# Substitutions in a nanobody directed at a phage head closure protein

The surface covered by the nanobody (VHH) was made mostly of β-strands, bordered by the target's N-terminal loop and a short helical stretch. It combined an exposed tryptophan and small nonpolar side chains with charged residues and accessible strand backbone. The target was a phage head closure protein from Oscillospiraceae, possibly a single domain of it. All structures and binding outcomes described here were predicted by computer from a modelled interface, and none was measured.

Target sequence: MCDFDTPVKLIAVTVTGRDDIGNPIRKETVTAVWAQLKSITRAEFQAAGAIGLKPSMLVVVPEADYNSETLVELDDVRYTVYRTFLAGENRELYVIGKGGEADVSKGG

Starting nanobody: QVQLVESGGGSVQPGGSLRLSCVVSGYTVSDLLIGWFRQVPGKGLEWVSGINTYKGRTYYADSVKGRFTISQDNAKNTVYLQMNSLKPEDTAMYYCAALPLVSDSSSNPFYWGKGTQVTVSS

Here is the predicted structure of the unmutated complex.
């Protein structure tokens, strides 16, 4: 079993209001946690590819430390959580970095 | 500015015990994610133990589980590493390191102490 040896930042984004012209005002809440980093399995890489995603890695955090954050920052790089899985007492976070997302506006 | 100062290192025989202290200034210890790392000269850093000081959850490398205990004393703004049943392979420079636990910016740096030497030899 890998150790929880990697400090990562979990980032939640909430809308706290709107400005004078109706644009949302967003607040980030950053929570540091000890995490395990794991490689993506071949099966997960294939499954994500079927929906247009290229996963970067698996970030494992204790379930008690996870509050449905959608971003993870590691080494000053932000990743988007596209799927999670509860594995025993831990939550597995499947993340994609820049370039791992399908660009839905690219055809237009 | 967060400062971390380790102390409590020294020389002991195998099977002995030491308690390391990491005194925090410039920040409240309960608002930090804190861990202990160690380094043998010529080798890379090895993570030893971590604590989520807000939730009190503790983490240990497999090589130290059952022998080391990380804890905190908020009144003294200090994190401890109690090291029991010490082995020669525990000989290293020990560092504490910290990161703000919760913030509204991800730009906060990771802070390091200067280290305290632990030597285990017969």
């Amino acid at each position: 079993m890998c150790d929880f040896d990697t400090p990562v930042k979990l980032i939640a984004v909430t809308v706290t209001g709107r400005d004078d012209i109706g644009n949302p005002i967003r607040k980030e809440t950053v929570t540091a946690v000890w995490a395990q980093l794991k490689s993506i399995t071949r099966a997960e890489f294939q499954a994500a590819g079927a929906i247009g995603l290229k996963p970067s890695m698996l970030v494992v955090v204790p379930e008690a430390d996870y509050n449905s954050e959608t971003l993870v920052e590691l080494d000053d790089v932000r990743y988007t959580v596209y799927r999670t899985f509860l594995a025993g007492e831990n939550r597995e976070l499947y993340v994609i970095g820049k370039g791992g997302e399908a660009d839905v506006s690219k055809g237009g | 500015q967060v400062q971390l100062v380790e102390s409590g290192g020294g020389s002991v025989q195998p099977g002995g015990s030491l308690r390391l202290s990491c005194v925090v200034s410039g920040y409240t210890v309960s608002d930090l994610l804190i861990g202990w790392f160690r380094q043998v000269p010529g080798k890379g850093l090895e993570w030893v133990s971590g604590i989520n000081t807000y939730k009190g959850r503790t983490y240990y490398a497999d090589s130290v589980k059952g022998r080391f205990t990380i804890s905190q004393d908020n009144a003294k703004n200090t994190v401890y590493l109690q090291m029991n049943s010490l082995k020669p392979e525990d000989t290293a420079m020990y560092y504490c390191a910290a990161l703000p636990l919760v913030s509204d910016s991800s730009s906060n740096p990771f802070y390091w102490g200067k280290g305290t030497q632990v030597t285990v030899s017969s």

Residues are numbered sequentially along each chain, without an antibody numbering scheme. Every substitution was made in the nanobody, and each trial was compared with the current lead, initially the starting design.

## Trial 1

R57S with S107T was predicted to bind much more weakly, and both were discarded. In CDR2, R57 had rested against target P62, while S107 in CDR3 only grazed target K9. The variant could not be placed reliably. Serine lacks arginine's reach, which may have cost the proline contact, although neither change was tested alone.

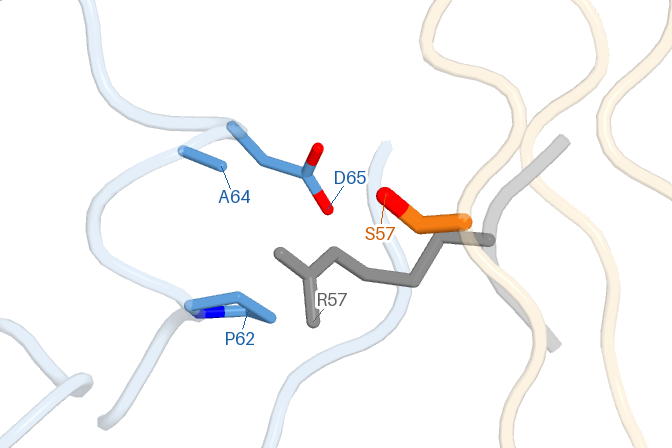
R57S near target P62, A64 and D65, with the old side chain gray, the new one orange and the target's residues blue. Here and below, any dashes link polar atoms that lie close in one sampled model; a bond that most other predictions lack is treated as absent in the text.

## Trial 2

R57I with S105D ranked lower, so the starting design stayed. Isoleucine offered target P62 a nonpolar partner, but a shorter, branched and uncharged one. Aspartate put a charge at a CDR3 position that had only brushed target V30. With the binding geometry uncertain, neither effect could be confirmed.

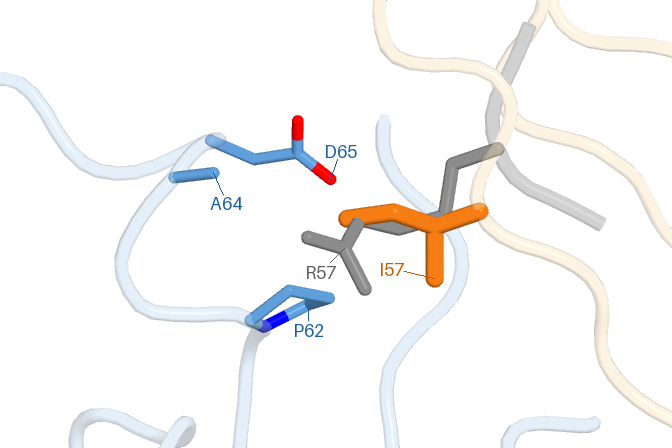
R57I beside target P62, A64 and D65.

## Trial 3

Together, L33F, R57K and S107L sharply diminished predicted binding and were dropped. L33 in CDR1 had nestled against target A32, V33 and W34, where a rigid ring might not have fitted. Lysine kept the charge at 57, and leucine added bulk near target K9. No dependable complex emerged to separate these effects.

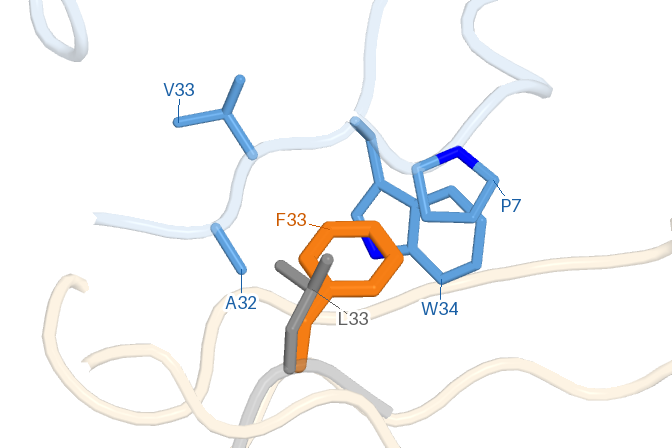
L33F near target P7, A32, V33 and W34, with the variant overlaid on the earlier pose.

## Trial 4

The CDR3 substitutions S103L, S106L and F110Y ranked far lower and were rejected. S103 had shared a backbone hydrogen bond with target V30, and F110 had lain against target P7. S106 had touched target V30 and hydrogen-bonded to target E73 and R78 and, through its backbone, K9. The new pose was unresolved, but removing the hydroxyl from that polar network was a plausible cost.

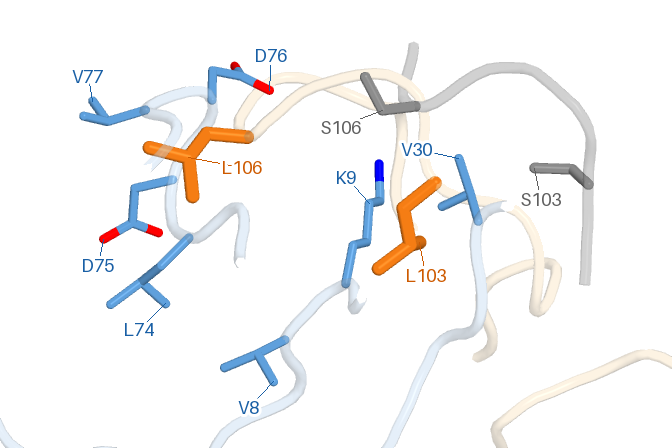
S106L and S103L overlaid on the earlier pose, near target K9, V30 and L74 to V77.

## Trial 5

Predicted binding fell steeply with L101W and S105R, and neither was kept. L101 in CDR3 had paired backbone to backbone with target A32, and S105 sat at the margin of target V30. Larger side chains could in principle preserve that pairing, but might have crowded the loop away from the strand. The model found no convincing arrangement.

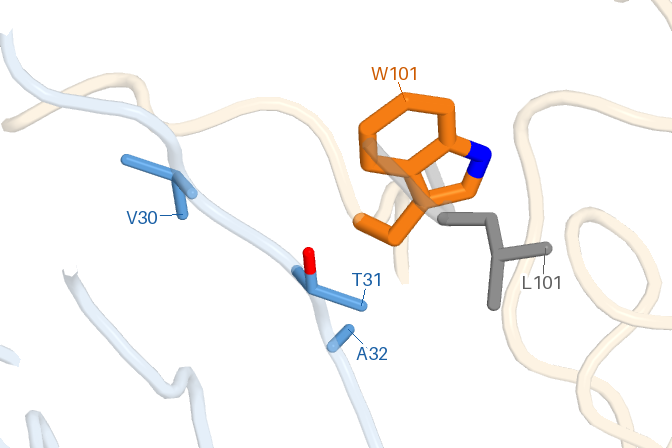
L101W alongside target V30, T31 and A32.

## Trial 6

G35I with S103P also ranked far below the lead and was set aside. G35 in CDR1 had lain just within reach of target W34, perhaps leaving little room for isoleucine. Proline restricts the backbone and lacks an amide hydrogen, so it could have disrupted the pairing of position 103 with target V30. Both readings remained tentative without a reliable pose.

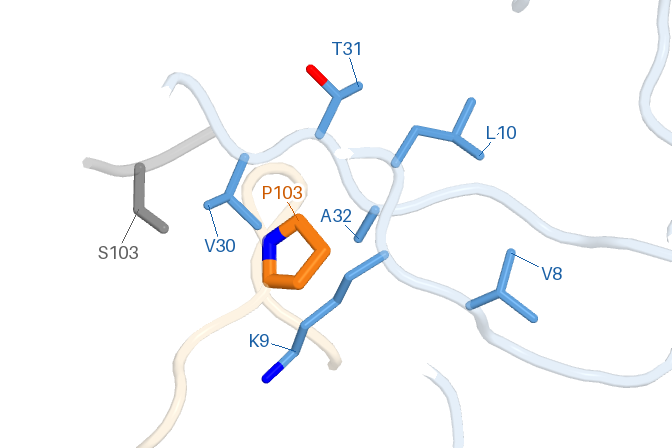
S103P near target K9, V30, T31 and A32, superimposed on the earlier pose.

## Trial 7

A variant carrying L33M, Y59W and S105F was predicted to bind far more weakly and went no further. L33 and the CDR2 residue Y59 had both leaned on target W34, with Y59 also meeting target F4. The replacements were all hydrophobic, including the phenylalanine near target V30, yet gave no well-defined complex. Shape may have mattered more than added nonpolar surface.

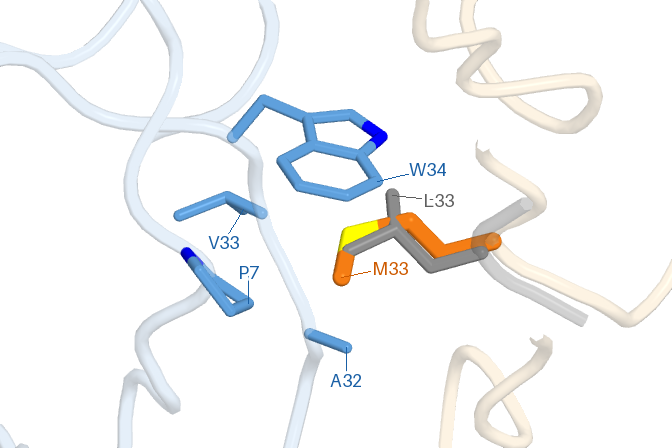
L33M beside target P7, A32, V33 and W34.

## Trial 8

L101Y and S106Y greatly diminished predicted binding, leaving the lead unchanged. They put rings at the backbone pairing with target A32 and in the polar site at target E73 and R78. Tyrosine has a hydroxyl, but holds it much farther out than serine, probably too far for the same bonds. Its actual placement was uncertain.

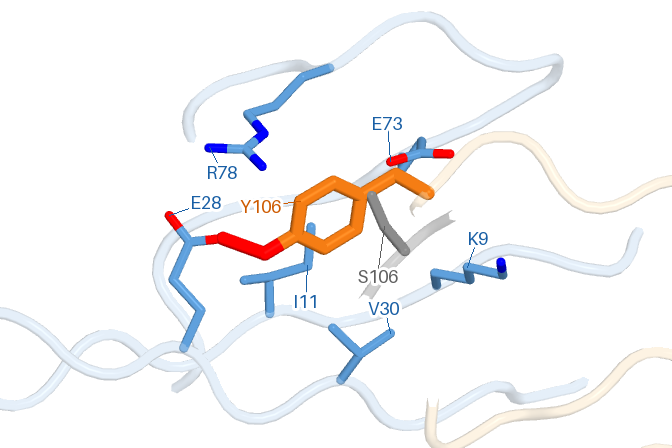
S106Y among target K9, I11, E28, V30, E73 and R78.

## Trial 9

G50F, I51R and L101I ranked much lower as a set and were not adopted. G50 and I51 in CDR2 had made only glancing contact with target W34, and the substitutions brought bulk and charge to that area. Isoleucine was a milder change opposite target A32. The variant lacked a trustworthy pose.

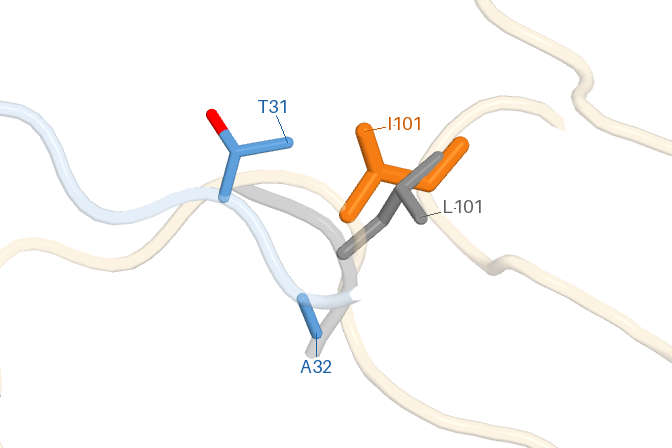
L101I next to target T31 and A32.

## Trial 10

L101I with D104E was predicted to bind more tightly and became the current lead. I101 preserved the backbone bond with target A32. In CDR3, D104 had scarcely reached target E28 and V30, whereas E104 lay against target K27 and formed a salt bridge with it. Glutamate's extra methylene plausibly supplied the reach, though its contribution was not isolated. The result also suggested that G50F or I51R, rather than L101I, had caused the loss in trial 9.

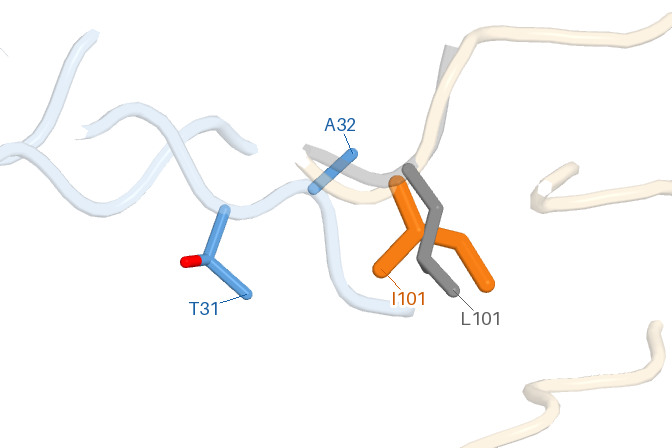
L101I opposite target T31 and A32.

## Trial 11

Adding G50Y and S103V to the new lead weakened predicted binding markedly, and both were abandoned. As in trial 9, a ring replaced the glycine near target W34, hinting that this space needed to stay open. Valine also added branching at the backbone bond with target V30. No clear pose distinguished these possibilities.

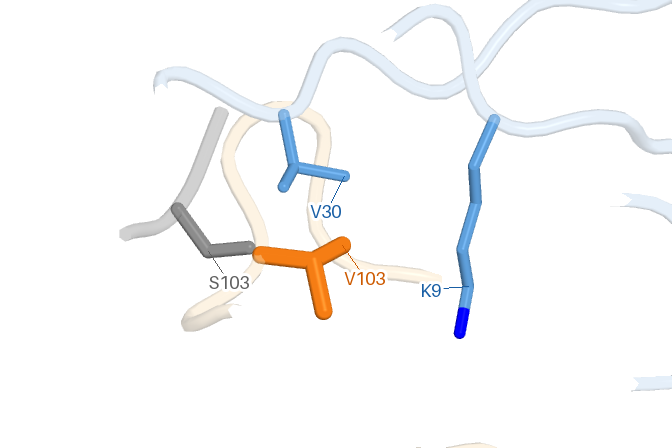
S103V near target K9 and V30, laid over the earlier pose.

## Trial 12

Y59S with I101F ranked far lower and was discarded. In the lead, Y59 covered target F4, W34 and P62, a span that serine was unlikely to match. Phenylalanine, like tryptophan and tyrosine before it, may have been too bulky opposite target A32. The model could not settle on a complex.

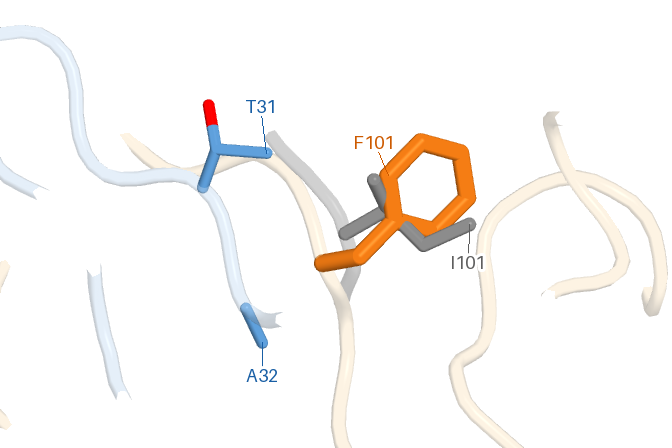
I101F beside target T31 and A32.

## Trial 13

The pair N52Q and L99G was predicted to bind much more weakly and was not retained. N52 in CDR2 had lightly touched target A32, W34 and D65, while L99 in CDR3 pressed against target K9 and A32. Glycine removed that packing surface and probably loosened the loop, although the variant's position was too uncertain to show this.

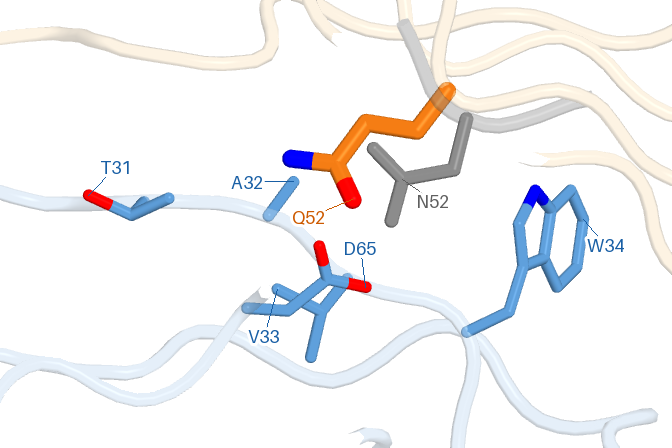
N52Q near target T31 to W34 and D65.

## Trial 14

I51Y, S105T and F110M boosted predicted binding, and all were carried forward. Y51 kept the backbone hydrogen bond to target W34 that I51 had made in the lead. T105, like serine, only skimmed target V30, and M110 took over the contact with target P7. Flexible methionine might have fitted the proline better, but the unchanged contacts did not explain the gain.

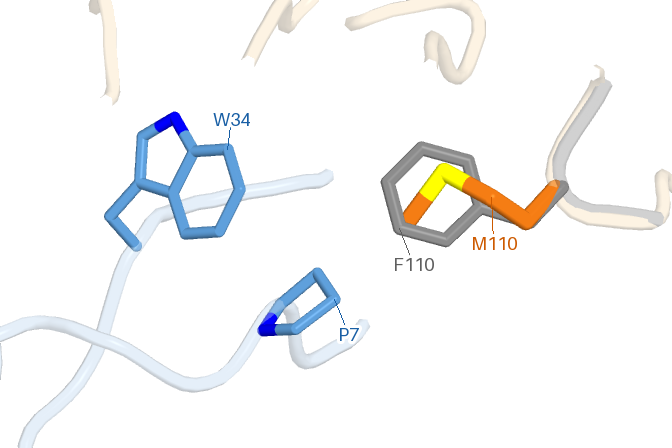
F110M near target P7 and W34.

## Trial 15

With L99Y, T105V and S107D, the design ranked far lower, and the lead stood. Y99 retained target K9 and A32 and additionally reached target P7. V105 remained marginal to target V30, while D107 lost the faint contact with target K9 despite its complementary charge. Nanobody S106 also lost its packing against target V30 and its bond to target E73, suggesting a loop shift that outweighed the added contact.

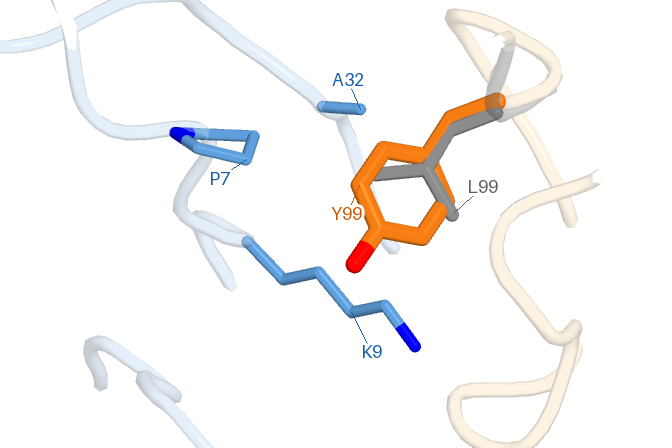
L99Y against target P7, K9 and A32.

## Trial 16

L33W with K55F strongly diminished predicted binding and was rejected. K55 in CDR2 had rested on target A64, and phenylalanine removed its charge and flexibility. Tryptophan was the largest replacement tried for L33, whose site at target A32, V33 and W34 seemed to suit leucine's shape. No credible pose was obtained.

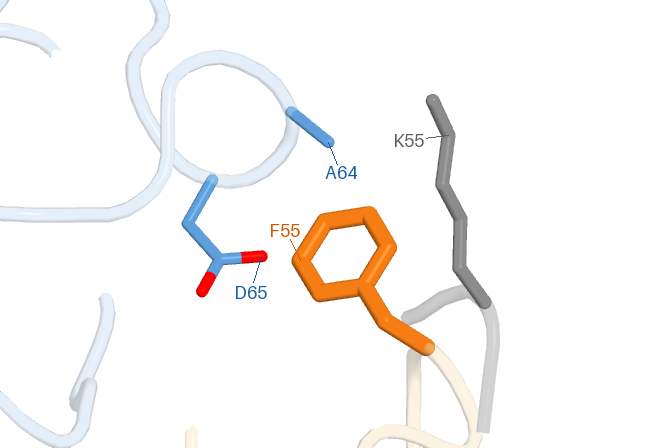
K55F near target A64 and D65, overlaid on the earlier pose.

## Trial 17

N52Y and R57Y together ranked much lower, so neither was kept. The hydrogen bond that N52 made to target D65 in this lead gave way to simple packing, and position 57 moved from target P62 to A64. Nanobody Y51 lost its backbone bond to target W34, and E104 lost its packing and salt bridge with target K27. The rings in CDR2 may therefore have shifted the whole nanobody.

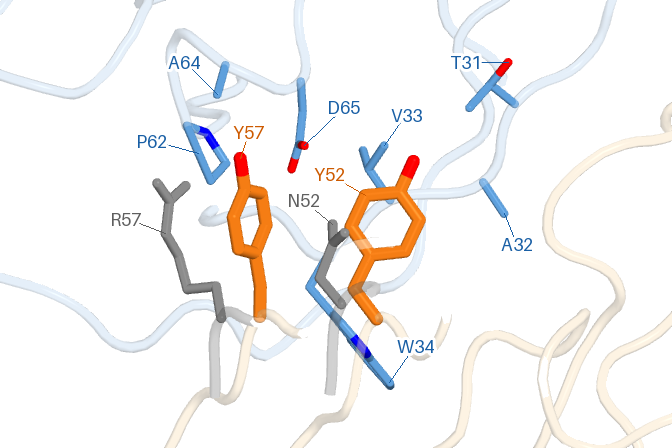
N52Y and R57Y near target T31 to W34, P62, A64 and D65.

## Trial 18

Y54L with N108E was predicted to bind more tightly and became the current lead. In CDR2, Y54 had brushed target A64 and D65, while L54 made no persistent contact. In CDR3, E108 kept the backbone hydrogen bond to target K9, and nanobody Y51 lost its bond to target W34. These contacts did not account for the gain. Attraction between glutamate and the nearby lysine was possible, but no salt bridge appeared.

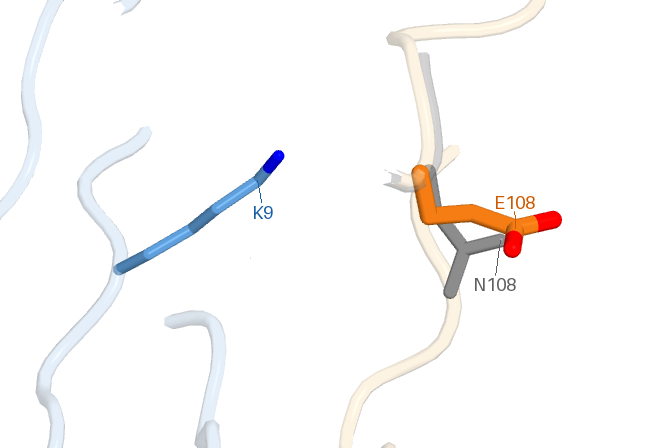
N108E beside target K9.

## Trial 19

N52S, K55G and Y59W were predicted to weaken binding greatly and were dropped. Position 52 went from light contact with target A32, W34 and D65 to D65 alone. Glycine lost the hydrogen bond that K55 made to the backbone of target A64, a possible cause. W59 added target P62 to F4 and W34, nanobody Y51 regained its bond to target W34, and L54 met target D65, yet these additions did not compensate.

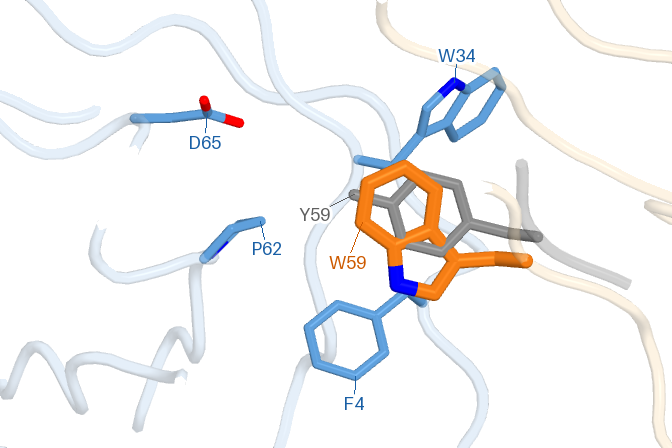
Y59W among target F4, W34, P62 and D65.

## The final design and the target's preferences

The best design was that of trial 18, carrying I51Y, Y54L, L101I, D104E, S105T, N108E and F110M. It ranked far higher than the start, with a confidently predicted interface.

Final nanobody: QVQLVESGGGSVQPGGSLRLSCVVSGYTVSDLLIGWFRQVPGKGLEWVSGYNTLKGRTYYADSVKGRFTISQDNAKNTVYLQMNSLKPEDTAMYYCAALPIVSETSSEPMYWGKGTQVTVSS

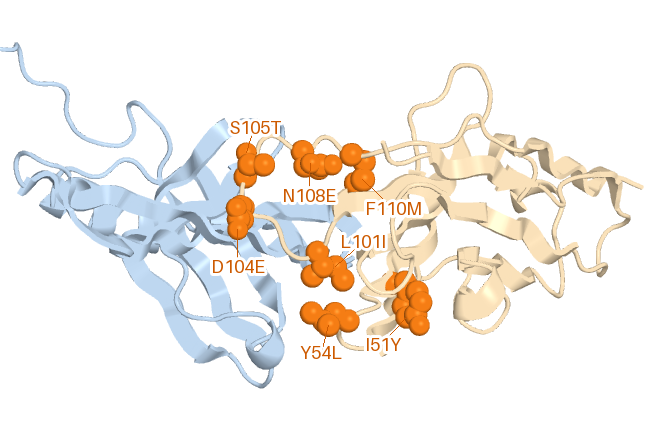
The final complex, with the target pale blue, the nanobody pale orange and side chains that differ from the start as orange spheres.

Because substitutions were always combined, preferences at individual positions remained inferences. The predictions favored a closely fitted hydrophobic surround for target W34, supplied by nanobody L33, Y59 and framework F37 and W47, with a backbone bond from I34. W47 and Y59 also covered target F4. Nanobody D62 remained near the like-charged target D3, an untested potential weakness.

In CDR3, they favored an aliphatic residue at 101 and serine at 103, pairing with the backbone of target A32 and V30. Leucine at 99 suited target K9 and A32, and methionine at 110 suited target P7. Polar contacts called for the right reach: glutamate at 104 for target K27, and serine at 106 for target E73 and R78, with the backbone of 106 and 108 bonding to target K9. In CDR2, long basic side chains were favored, with K55 bonding to target A64 and R57 lying on target P62 and forming a salt bridge with target D65.

The predictions argued against filling the glycine positions 35 and 50, placing aromatic rings at 33, 99 or 101, and replacing N52, K55, R57, Y59, S103, S106 or S107. Preserving the existing fit and backbone pairing generally ranked above adding bulk, even when the larger residue touched more of the target.